The binder covered a patch of the single-stranded DNA-binding protein of Thermus aquaticus, on its SSB domain, where two strands and their connecting loop lay beside a glutamate-rich helix. All structures and binding outcomes here were computed, not measured.

Target sequence: LNQVILMGNLTRDPDLRYTPQGTAVVRLGLAVNERRRGQEEERTHFLEVQAWRELAEWASELRKGDGLLVIGRLVNDSWTSSSGERRFQTRVEALRLERPT

Starting antibody Fv: VH: EVQLVESGGGLVQPGGSLRLSCAASGFTKPSPVSNWVRQAPGKGLEWVGQIIKVKDEVTTHYAESVKGRFTISRDDSKNSLYLQMNSLKTEDTAVYYCARLRNTFDETEMYWGQGTTVTVSS VL: DIVMTQTPLSLSVTPGQPASISCKSSQSLYDHLYGDFLNWVLQKPGQSPQRLIYEASNRDSGVPDRFSGSGSGTDFTLKISRVEAEDVGVYYCMQTVKYWTFGQGTKLEIK

The prefixes H: and L: mark the binder's heavy and light chains, and unprefixed residues are the target's. Numbering is sequential along each chain, not by an antibody scheme. Each variant was built on the best design so far, called the reference.

## Variant 1: light-chain polarity

With L:F37H, L:N39Q and L:T96H, the binder's predicted hold loosened. L:Phe37 had rested against Thr19, Pro20 and Gln21, while L:Asn39 and L:Thr96 hydrogen-bonded to Gln21. The variant could not be placed reliably, but longer side chains may have disturbed those bonds. The starting design remained the reference.

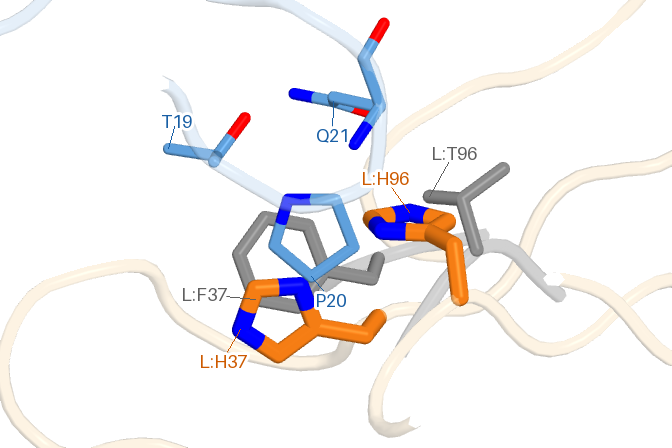
L:T96H and L:F37H near Thr19, Pro20 and Gln21, with old side chains gray, new ones orange and target residues blue. These views use one predicted model apiece and draw its polar contacts as dashes; some don't hold up in repeat predictions, and the text doesn't count them.

## Variant 2: charged and polar replacements

Were the binder to take on H:P32R, H:L101Q and L:F37K, a large loss of binding would be expected. The original nonpolar residues had met Tyr18, Gly22 and the Thr19–Gln21 stretch, respectively. No dependable pose emerged; burying polar groups there was perhaps costly. The mutations were dropped.

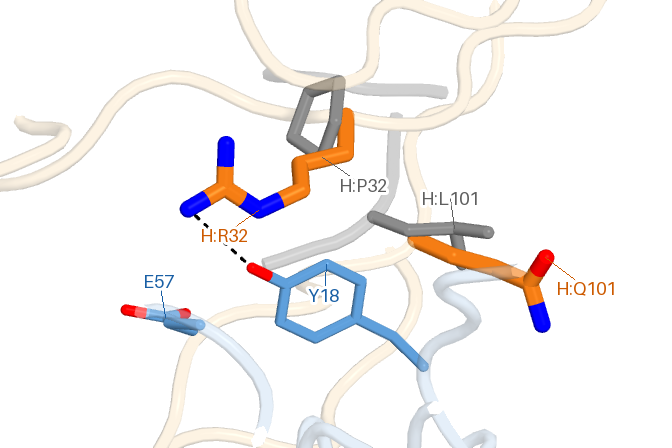
H:P32R and H:L101Q with Tyr18 and Glu57, the old binder superimposed on the new pose.

## Variant 3: three loops

The modelled interaction of the H:S31N, H:L101Y and L:T96V variant gained strength over the reference. H:Tyr101 reached Gln21 as well as the leucine's partner, Gly22. L:Val96 lay against Gln21 without threonine's hydrogen bond, and H:31 made no stable contact before or after. Elsewhere, some packing on Thr19, Gly22 and Val25 disappeared. The broad aromatic ring may have covered the target loop better, though no mutation was isolated. This became the reference.

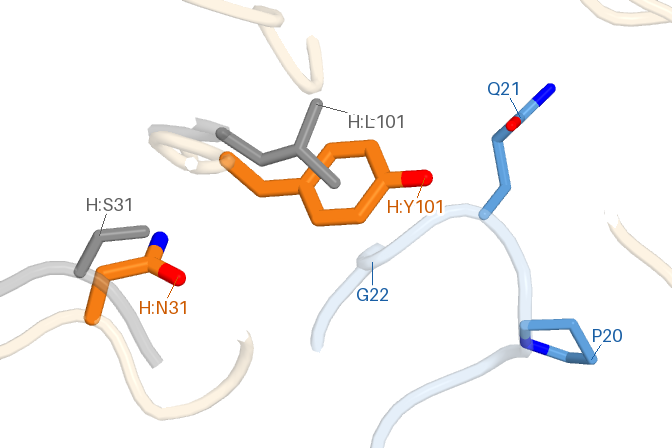
H:L101Y and H:S31N, shown with Pro20, Gln21 and Gly22.

## Variant 4: tyrosine at H:103

If tested, H:N103Y should come out far behind the reference, according to the prediction. H:Asn103 had hydrogen-bonded to the backbone of Gly22 and Ala24 and to Glu57, while nestling against Thr23 and Arg53. Tyrosine gave no trustworthy pose; its ring probably could neither fit there nor replace the amide's bonds. Asparagine stayed.

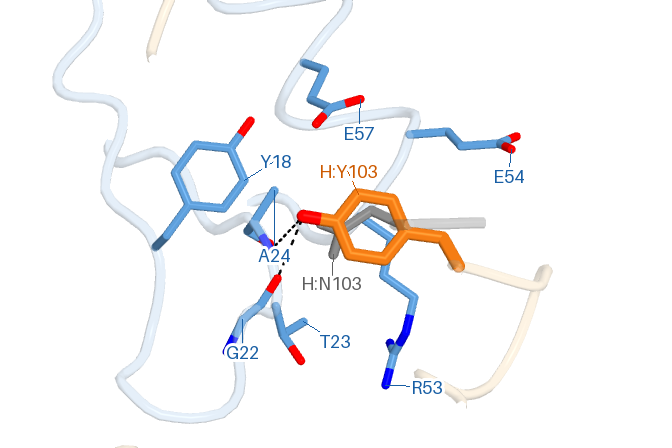
H:N103Y with target residues including Gly22, Ala24, Arg53 and Glu57.

## Variant 5: leucine at L:37

It seemed that L:F37L left predicted affinity slightly higher. Phenylalanine had touched Pro20 and Gln21, whereas leucine touched only Pro20, and nearby L:Tyr34 exchanged Trp52 for Pro20. A smaller hydrophobic side chain may have let the light chain settle around the proline ring. The mutation was carried forward.

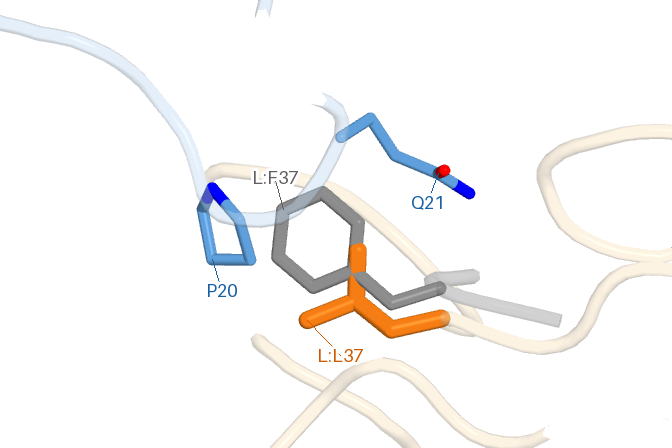
L:F37L beside Pro20 and Gln21.

## Variant 6: proline at H:105

For H:F105P, the predicted outcome was essentially no change in affinity. A backbone hydrogen bond to Glu54 gave way to packing against it, consistent with proline's lack of an amide hydrogen. H:Lys55 gained a bond to the Ser60 backbone, while H:Asn103 lost its packing against Ala24. These changes apparently balanced, and the reference stood.

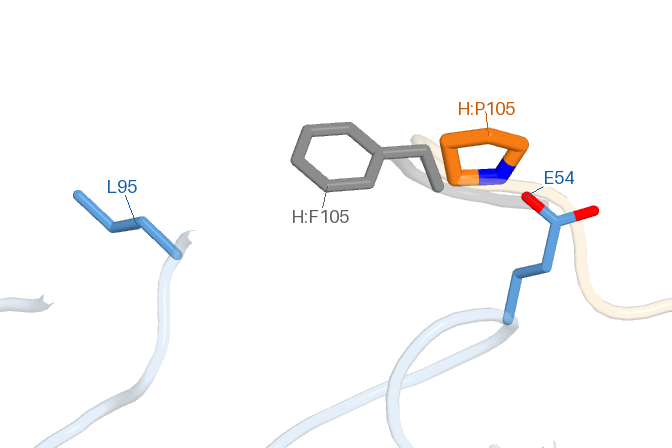
H:F105P with Glu54 and Leu95.

## Variant 7: tyrosine at H:106

With H:D106Y, the computed hold on the target was about the same. Aspartate and tyrosine both merely grazed Arg53, suggesting that neither charge nor ring mattered much there. The bond from H:Lys55 to Ser60 appeared again, but the mutation was not kept.

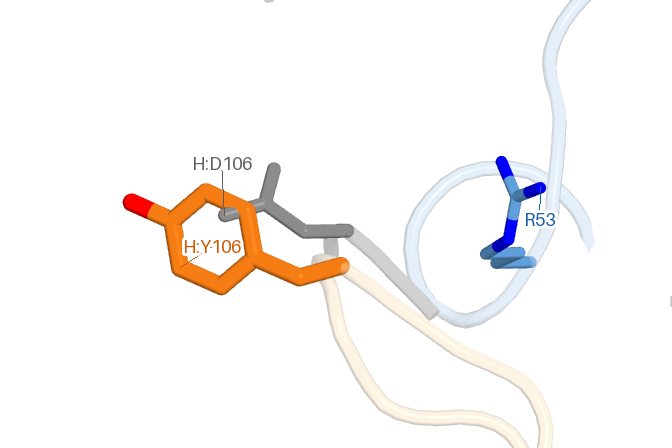
H:D106Y near Arg53.

## Variant 8: redistributed charges

Were the binder to adopt H:K29Q, H:N103R and L:E55Y, predicted binding would fall sharply. H:Lys29 had lain against Glu57 and formed a salt bridge with Glu61, L:Glu55 had touched Gln21, and H:Asn103 had linked loop and helix. No reliable pose remained. Given variant 4, losing the asparagine was a plausible cause. All three were discarded.

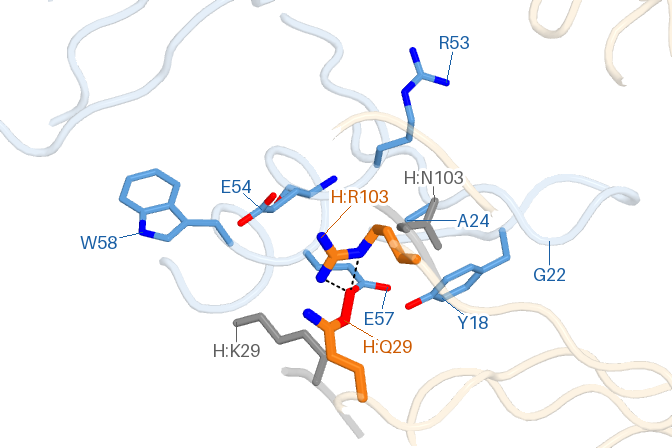
H:N103R and H:K29Q with target residues including Gly22, Ala24, Glu54 and Glu57.

## Variant 9: both CDR3 loops

The modelled interaction of the H:Y101L, H:F105S and L:V96W variant lost much strength against the reference, which was retained. H:Tyr101 and L:Val96 had together covered Pro20 through Gly22, and the H:Phe105 backbone had bonded to Glu54. The new pose was uncertain. Tryptophan may have crowded the loop, but its effect could not be separated from the others.

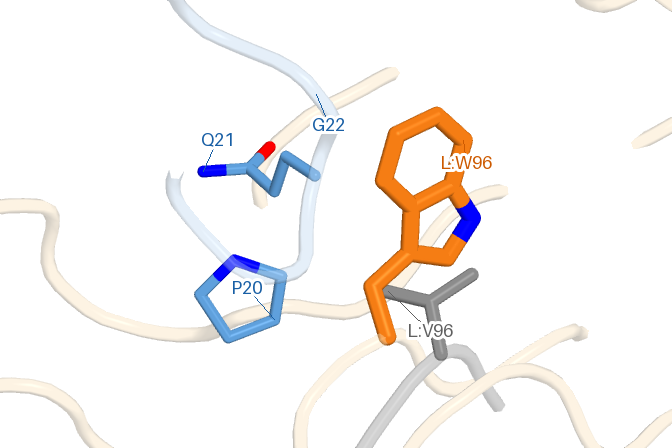
L:V96W near Pro20, Gln21 and Gly22.

## Variant 10: isoleucine and arginine

If tested, H:V33I with H:N103R would be expected to trail the reference badly. H:Val33 had leaned on Tyr18, and H:Asn103 had bonded to the target backbone. As with every replacement of that asparagine, no convincing pose emerged, suggesting that arginine could not stand in for the compact amide despite nearby glutamates. Neither mutation was kept.

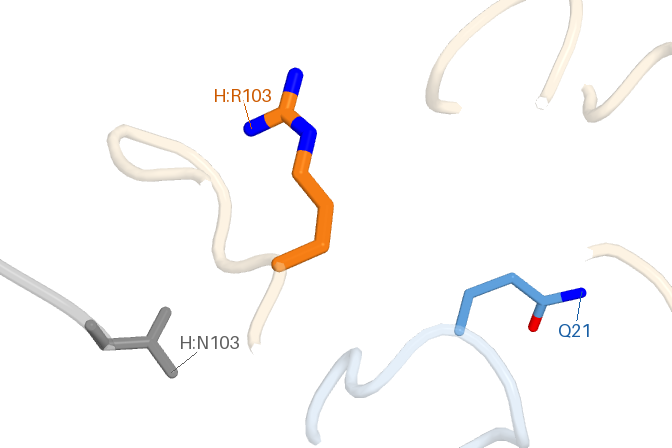
H:N103R with Gln21, the old binder overlaid on the new pose.

## Variant 11: glycine and proline

Together, H:P32G and H:F105P appeared to leave predicted affinity higher. Where H:Pro32 had packed against Tyr18, glycine made a backbone hydrogen bond to it. Neighboring H:Asn31 now also bonded to Tyr18 through its backbone and packed against Leu16 and Tyr18. H:Pro105 again traded a bond to Glu54 for packing. Since H:F105P alone had been neutral, glycine probably made the difference by freeing the loop to reshape, although cooperation remained possible. Both entered the reference.

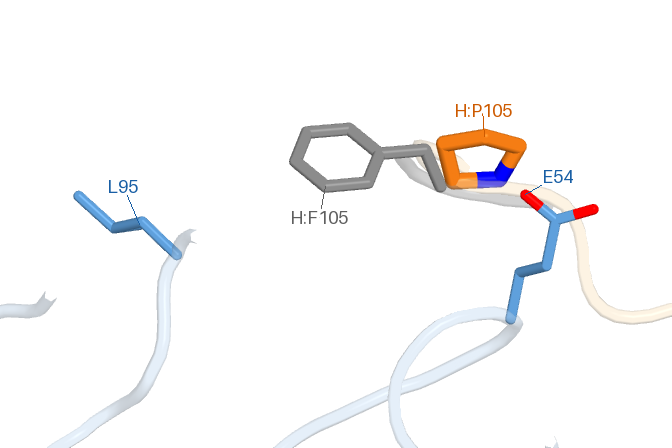
H:F105P shown with Glu54 and Leu95.

## Variant 12: leucine and two serines

For H:M110L, L:H32S and L:D60S, the prediction was no appreciable change in affinity. H:110 and L:60 lacked stable target contacts throughout, and L:Ser32 lost only histidine's faint touch on Trp79. A new backbone hydrogen bond from H:Pro105 to Arg53 brought no evident benefit. The reference stood.

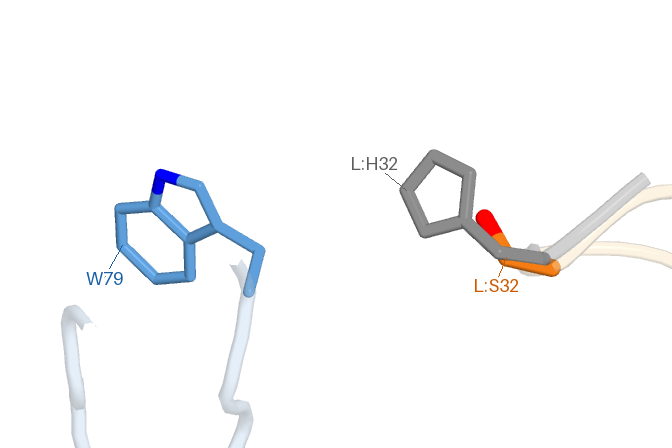
L:H32S near Trp79.

## Variant 13: two tyrosines and isoleucine

With H:K53Y, H:E107Y and L:H32I, the predicted hold loosened slightly. H:53 and H:107 only brushed Tyr18 and Arg53, respectively, before and after. L:Ile32 lost the marginal Trp79 contact, while L:Leu37 gained one with Gln21. The contacts did not explain the decline, and the variant was set aside.

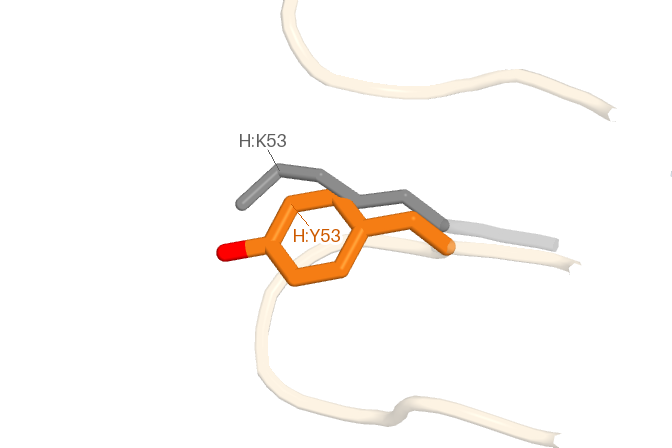
H:K53Y, with no target residue close enough to draw.

## Variant 14: two aspartates

Were the binder to carry H:D106Y and L:D36Q, computed binding would stay about level. H:106 still only skimmed Arg53, and neither residue at L:36 engaged the target steadily. H:Lys29 gained a salt bridge with Glu54 to no apparent advantage, so the reference was unchanged.

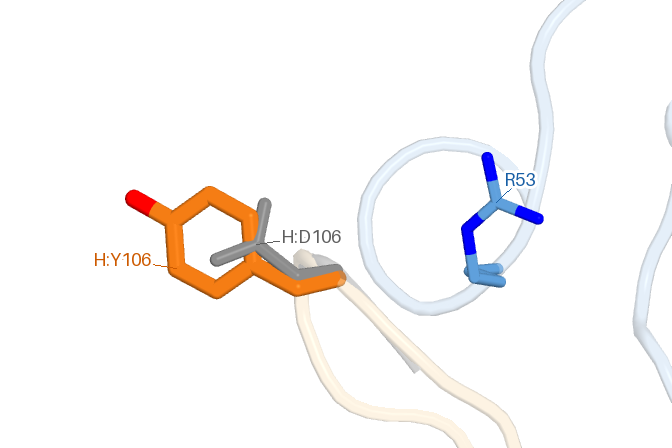
H:D106Y shown with Arg53.

## What the predictions favored

The best design was variant 11, predicted to bind far better than the start. It carried H:S31N, H:P32G, H:L101Y, H:F105P, L:F37L and L:T96V.

Final sequence: VH: EVQLVESGGGLVQPGGSLRLSCAASGFTKPNGVSNWVRQAPGKGLEWVGQIIKVKDEVTTHYAESVKGRFTISRDDSKNSLYLQMNSLKTEDTAVYYCARYRNTPDETEMYWGQGTTVTVSS VL: DIVMTQTPLSLSVTPGQPASISCKSSQSLYDHLYGDLLNWVLQKPGQSPQRLIYEASNRDSGVPDRFSGSGSGTDFTLKISRVEAEDVGVYYCMQVVKYWTFGQGTKLEIK

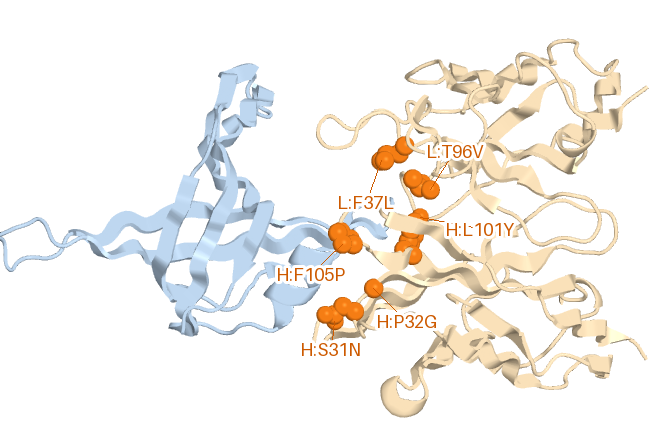
The final complex, with the target pale blue, the binder pale orange and side chains differing from the start as orange spheres.

The predictions favored a compact amide at H:103, bonded to the backbone of Gly22 and Ala24. Around Pro20 through Gly22, they favored aromatic H:Tyr101 with modest hydrophobic residues at L:37 and L:96, alongside the hydrogen bond from L:Asn39 to Gln21. At Tyr18, they favored backbone bonds from H:Asn31 and flexible H:Gly32, flanked by nonpolar H:Val33 and H:Val54. Against Glu54, H:105 accepted phenylalanine or proline.

The clearest thing to avoid was a bulky replacement at H:103. Combinations placing large residues at L:96 or polar ones at L:37 also fared poorly, and mutations confined to the fringe of the interface offered no predicted gain.